Researcher: The surface this nanobody covers is mostly strands and loops, bordered by helices, on a general stress protein from Bacillus.

The target sequence is MNRAESIKIGEKSMTLKNLIELYRLCRSAQHQLYICTKKTMCKIKDLLELEMFRMSNREKECLIVIEGKEAETLIRKAKSIVYQTNVQ

The starting nanobody is QVQLQESGGGLVQAGGSLRLSCAASGRISSDFAMGWFRQAPGKEREFVTAIFLGDGSTNYADSVKGRFTISRDNAKNTAYLQMNSLKPEDTAVYYCAGWDFGLPLGSRNGFYWGQGTQVTVSS

Backbone model:
Amino acid sequence: MNRAESIKIGEKSMTLKNLIELYRLCRSAQHQLYICTKKTMCKIKDLLELEMFRMSNREKECLIVIEGKEAETLIRKAKSIVYQTNVQ
Amino acid sequence: QVQLQESGGGLVQAGGSLRLSCAASGRISSDFAMGWFRQAPGKEREFVTAIFLGDGSTNYADSVKGRFTISRDNAKNTAYLQMNSLKPEDTAVYYCAGWDFGLPLGSRNGFYWGQGTQVTVSS
């Protein structure tokens, strides 16, 4: 069984840029990306499903879930992507 | 830390029924959801159903609608999956999953898997 790791993100972090970067991170590492809301859990298999999630989603928060052997490493990278730690 | 304790499963003839249980131990928020995924041999794990413990709302995969029913017992932080009219195609390992929306933004450890329970439906 592969490990799963999650991070909770809010509306400001659910930008198209951030979601595409999360998808590319997971795809390049052969990890599965899920996005969970209170109403559903979407398995993001490609950019079309990612866009469908964005167009249909009305929730202001979600859980990003990454599943795979290196999920711990990838979730830390995902956190850096969605919660930019850059200072001004 | 939350642990998911699964029970139920087994071997059943087509047309039969089984009931799975999944109990969350540890501290969970009122915004916790529970559900099941399943993985048949040689296939990817797929979503089956989920229930939001807060308001009882449910979601079902099309392949199980009308045959499977998810329910909750919030006093025990437990979800139940009633599986009726079982088909050989329902044969899989069923994994309970839980996810917590009550955690602060930026929090990790909001998603959990159970150990998995074998369901085998013979014809």

Numbering is sequential along each chain, with no antibody scheme. How does the binder sit?

Modeller: Every structure and outcome here is a computed prediction, not a measurement. The binder's CDR3 makes backbone hydrogen bonds along the target strand carrying S6 and K8, and covers a hydrophobic patch of target C36, M41, L63 and V65. CDR2 meets the target's K38 loop, while framework residues form salt bridges with target K43 and E67.

Researcher: The first step is L105K/F111Y, in CDR3. What happens?

Modeller: It is predicted to weaken binding greatly. Lysine at 105 keeps leucine's contacts with target G10 and E61 but loses K8 and I9. Tyrosine at 111 trades target A4 for C36, bringing a hydroxyl into nonpolar surroundings. Either replacement could be responsible.

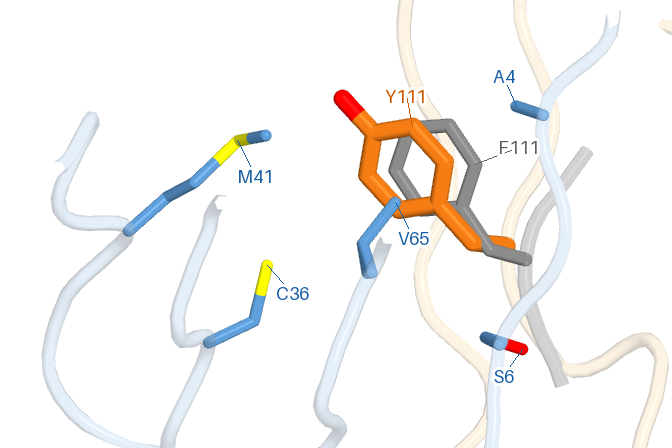
F111Y beside target A4, S6, C36, M41 and V65, with the old side chain gray, the new one orange and target residues blue. These views use one predicted model apiece and draw its polar contacts as dashes; the text follows the consensus of the predictions, so the two can differ.

Researcher: What about S107V alone?

Modeller: Predicted binding weakens. Valine keeps serine's backbone hydrogen bond with target K8, and binder N109 gains one with target S6, so the contacts don't explain the loss.

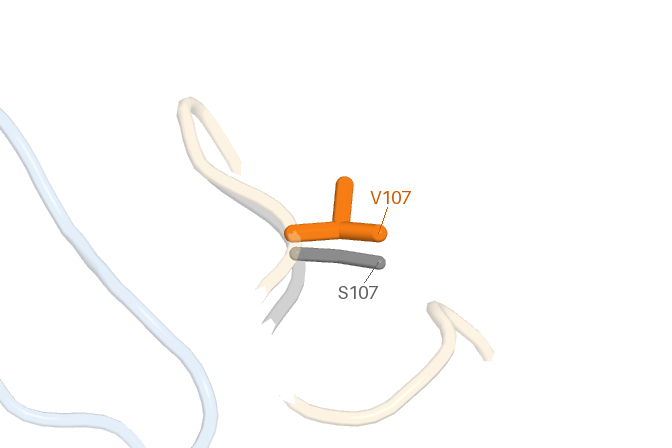
S107V, with no target residue near enough to draw.

Researcher: And G106K/S107D?

Modeller: This pair is predicted to weaken binding. Both positions lose steady contact with the target, including their backbone bonds to K8, and binder R108 loses its salt bridge with target E5. Binder N109 gains bonds to target S6, but the charged pair seems to unsettle the loop.

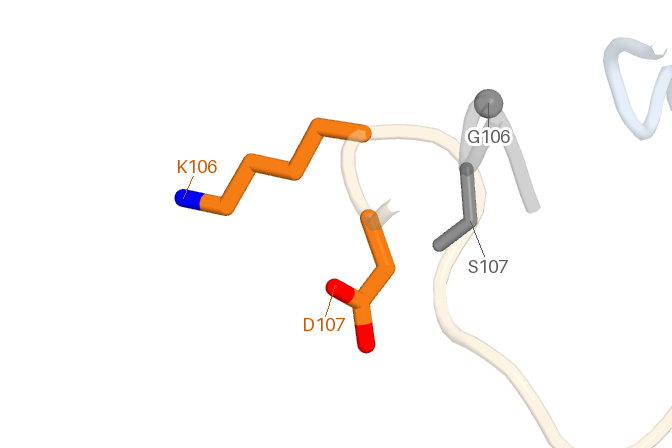
G106K/S107D, with the old binder laid onto the new pose and no target residue near enough to draw.

Researcher: How does W99I/F111S fare?

Modeller: Weaker binding is expected. Isoleucine still touches target C36, M41 and L63, but cannot make tryptophan's hydrogen bond to the target T37 backbone. Serine at 111 adds a bond to target S6 while giving up A4 and M41. Shrinking both rings may leave the patch poorly covered.

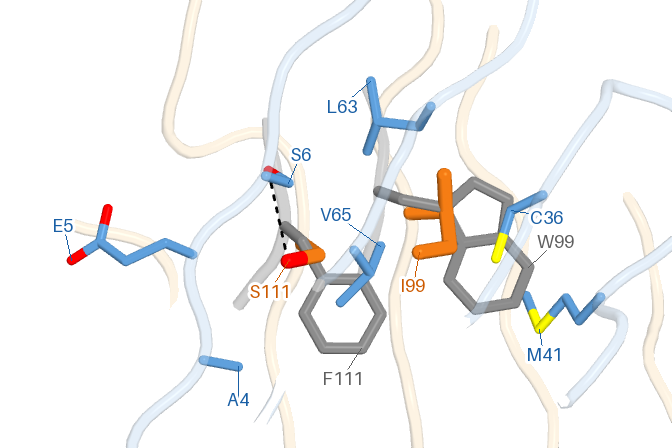
W99I/F111S among target A4, E5, S6, C36, M41, L63 and V65.

Researcher: Next is F52N/F111I, spanning CDR2 and CDR3.

Modeller: That is predicted to strengthen binding, and it becomes the best design so far. Phenylalanine at 52 only rests against target K38, whereas asparagine also hydrogen bonds to its backbone, plausibly a better match for a polar loop. Isoleucine at 111 touches target A4, E5, S6 and V65, losing M41 and the backbone bond to S6. This step alone cannot divide the credit.

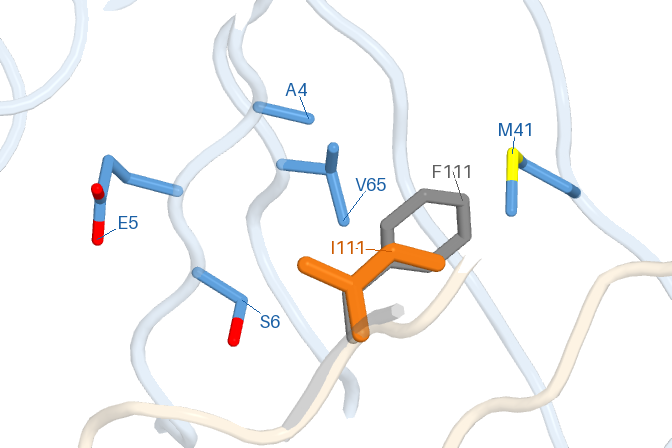
F111I next to target A4, E5, S6, M41 and V65.

Researcher: What does I111F do, with N52 retained?

Modeller: It is predicted to strengthen binding further and is carried forward. The ring reaches target C36 and M41, the backbone bond to target S6 returns, and binder W113 regains its bond to target E67. Phenylalanine appears to fill this site better. Only F52N now differs from the start, so that replacement is favorable by itself.

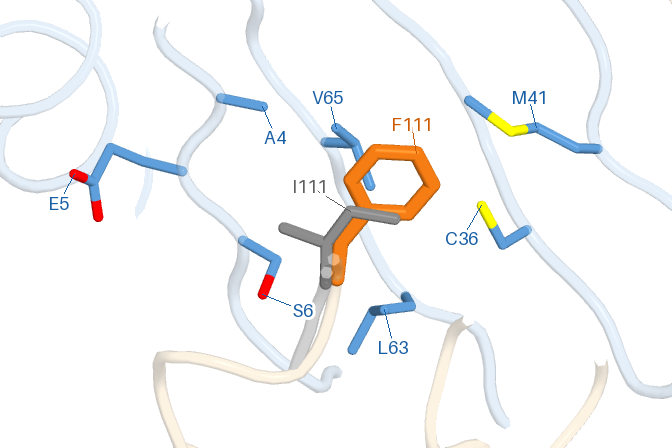
I111F amid target A4, E5, S6, C36, M41, L63 and V65.

Researcher: What comes of D31S/L103W?

Modeller: The pair is predicted to weaken binding. In CDR1, aspartate's faint contact with target K38 disappears, while tryptophan at 103 makes only the backbone bond to target K8 that leucine already has. Removing a negative charge near a lysine may hurt, as may the added bulk.

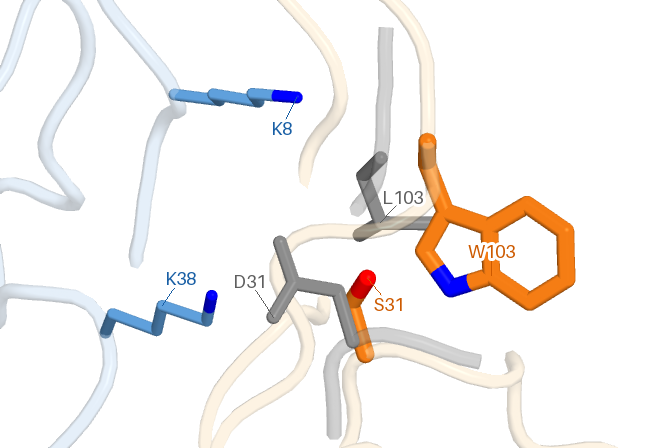
D31S/L103W with target K8 and K38.

Researcher: And L103A/P104V?

Modeller: Predicted binding is essentially unchanged, so the best design so far stands. Alanine preserves the backbone bond to target K8 and lies against that residue, while valine, like proline, only grazes it. Position 103 seems to work mainly through its backbone.

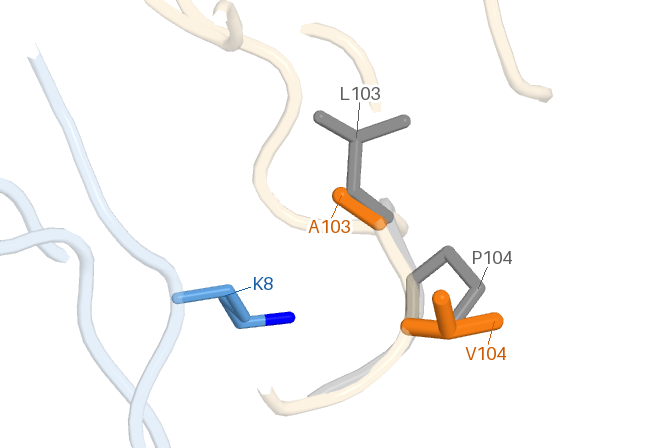
L103A/P104V alongside target K8.

Researcher: In CDR2, what about D55T/N59F?

Modeller: The prediction is for weaker binding. Threonine gives up aspartate's salt bridge with target K38, and phenylalanine exchanges a hydrogen bond to target T40 for contact with K39. Binder N52 also loses its hold on target K38. Although binder D31 picks up a salt bridge there, this loop seems to prefer the polar partners.

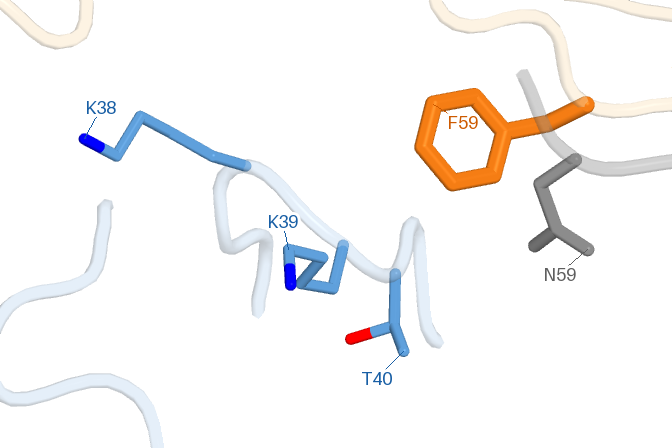
N59F near target K38, K39 and T40.

Researcher: How about S107D/F111Y?

Modeller: Binding is predicted to weaken sharply. Aspartate keeps the backbone bond with target K8, but tyrosine loses target C36 and the backbone bond to S6, and binder W113 loses its bond to target E67. The hydroxyl may disturb the ring's seating, though the aspartate could contribute too.

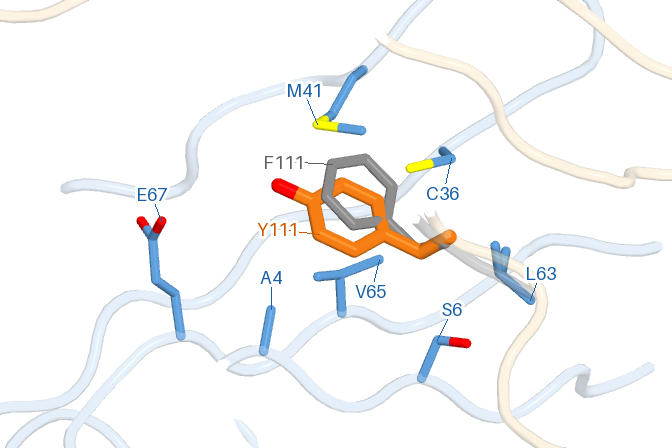
F111Y surrounded by target A4, S6, C36, M41, L63, V65 and E67.

Researcher: What is the result of A33Q/G106I?

Modeller: A large loss of binding strength is predicted. Glutamine at 33, like alanine, only brushes target K38, yet binder N52 and D55 both lose their bonds to that lysine. Isoleucine at 106 gains contact with target K79, V82 and Y83 but drops glycine's backbone bond to Y83. Added bulk at either site may displace its neighbors.

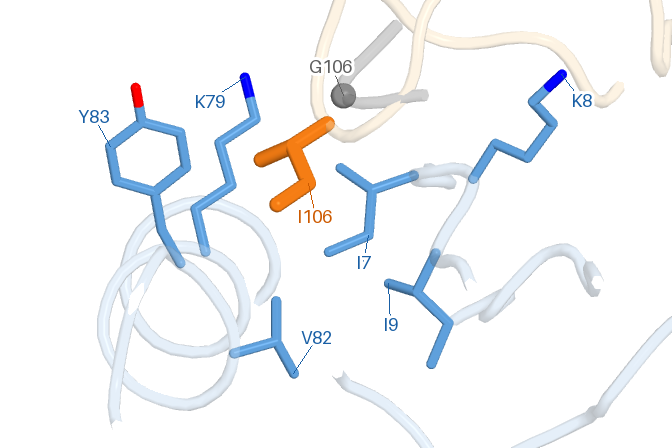
G106I with target I7, K8, I9, K79, V82 and Y83.

Researcher: And N52W/G110F?

Modeller: These are predicted to weaken binding substantially. Tryptophan spreads over target T37 through T40, bonding to the backbone of T37 instead of K38, and binder D55 loses its salt bridge. Phenylalanine at 110 loses glycine's backbone bond to target S6 and hardly reaches it. The broader loop contact apparently cannot repay those losses.

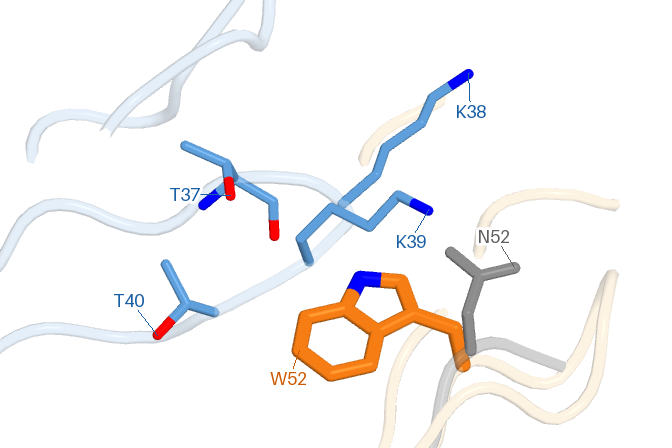
N52W against target T37, K38, K39 and T40.

Researcher: Next comes W99T/F101W, within CDR3.

Modeller: This is predicted to strengthen binding, giving a new best design so far. Threonine at 99 touches target C36 and L63, releasing T37 and K39 through M41. Tryptophan at 101 keeps the backbone bond to target K8 and adds C36, C62 and L63, which phenylalanine misses in the preceding design. Binder D31 replaces D55 in the salt bridge with target K38. The smaller residue may make room for the larger ring, but neither replacement is tested alone.

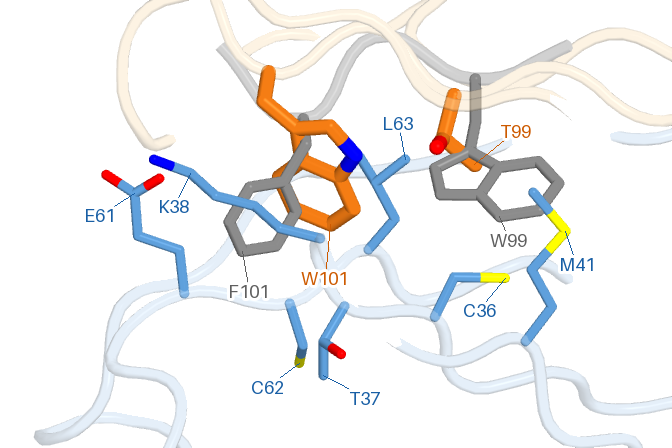
W99T/F101W among target C36, T37, K38, M41, E61, C62 and L63.

Researcher: From there, what does N109P do?

Modeller: It is predicted to weaken binding severely. Asparagine scarcely meets target S6, whereas proline makes a backbone bond to it and touches target I7, K8 and L63. However, binder F37 and R45 lose target Y34, and binder D31 loses packing against target K38. Proline's rigidity may shift the binder, costing more elsewhere than it gains locally.

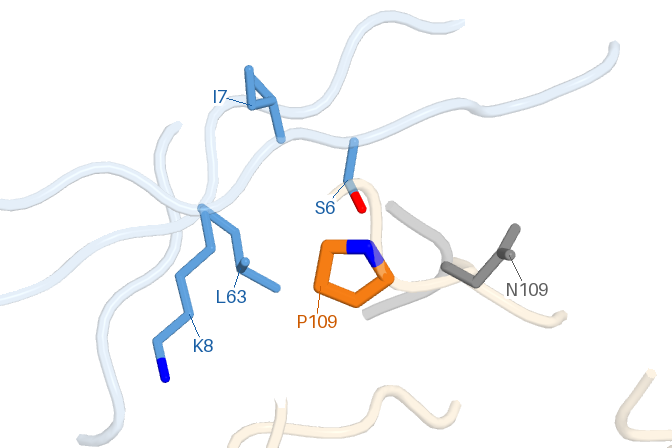
N109P beside target S6, I7, K8 and L63.

Researcher: What about G106R/F111M?

Modeller: Much weaker binding is expected. Arginine keeps the backbone bond with target K8 and adds contact with Y83. Methionine retains target C36 and V65 but loses A4 and the bond to S6, while framework contacts with target M1 and Y34 also drop away. A flexible chain may be a poor substitute for the ring, though arginine may share the blame.

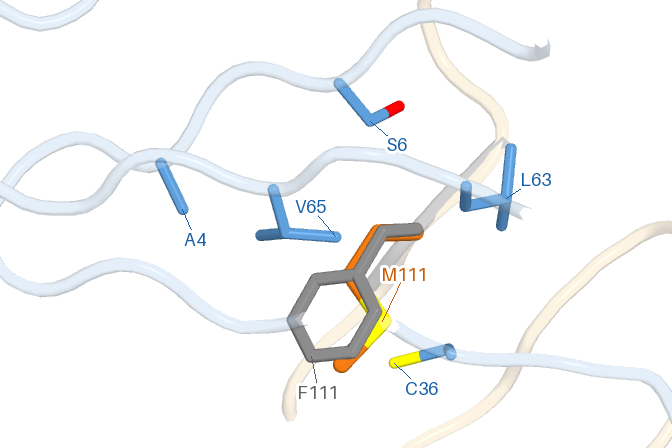
F111M with target A4, S6, C36, L63 and V65.

Researcher: And G106A/F111Y?

Modeller: This is predicted to weaken binding by a wide margin. Alanine keeps the backbone bond with target K8 and gains packing and a backbone bond to Y83. Tyrosine trades target C36 for M41 and loses the bond to S6. Every design with Y111 fares far worse, which casts suspicion on the hydroxyl, but each carries another replacement.

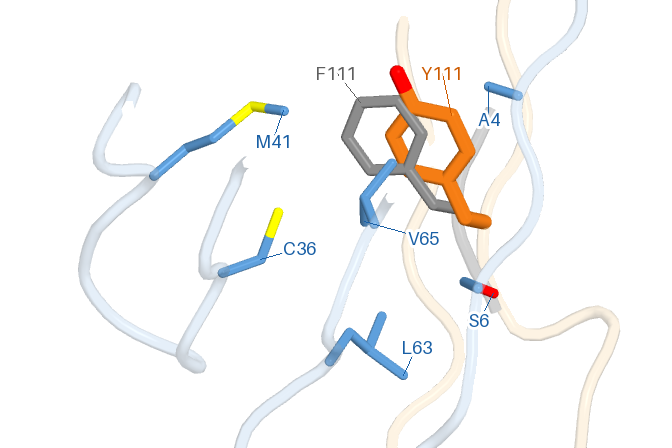
F111Y near target A4, S6, C36, M41, L63 and V65.

Researcher: Which design is best overall?

Modeller: The one carrying F52N/W99T/F101W, which has a confidently modelled interface and is predicted to bind far more strongly than the start.

Its sequence is QVQLQESGGGLVQAGGSLRLSCAASGRISSDFAMGWFRQAPGKEREFVTAINLGDGSTNYADSVKGRFTISRDNAKNTAYLQMNSLKPEDTAVYYCAGTDWGLPLGSRNGFYWGQGTQVTVSS

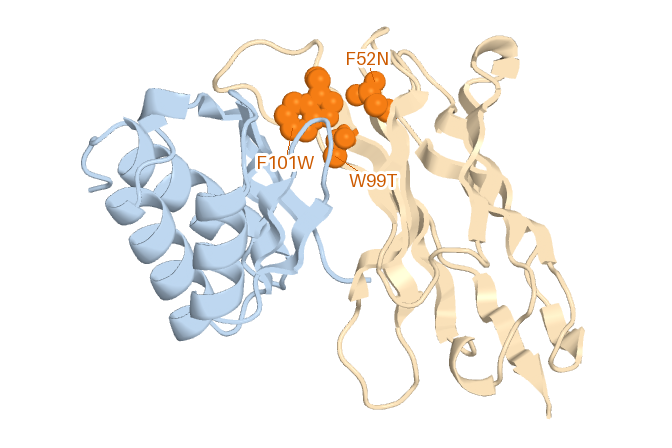
The final complex, with the target pale blue, the binder pale orange and side chains that differ from the start as orange spheres.

Researcher: So what does this target want from a binder?

Modeller: The predictions favor a CDR3 whose backbone follows target S6 and K8, with binder F111 and the T99/W101 pair covering the hydrophobic patch around target C36, L63 and V65. At the target's K38 loop, they favor a compact hydrogen-bonding residue, binder N52, with acidic neighbors. The best design also keeps binder L105 against the target strand and salt bridges from binder E44, R45 and R108 to target K43, E67 and E5/E72, respectively.

Binder positions 103 and 104 tolerate alanine and valine together. The predictions disfavor valine at 107, proline at 109 and isoleucine at 111. Other substitutes for F111, especially tyrosine, and the loss of G106 or G110 also look unfavorable, although that evidence comes from paired replacements. Extra local contacts are a poor guide when existing ones are lost elsewhere.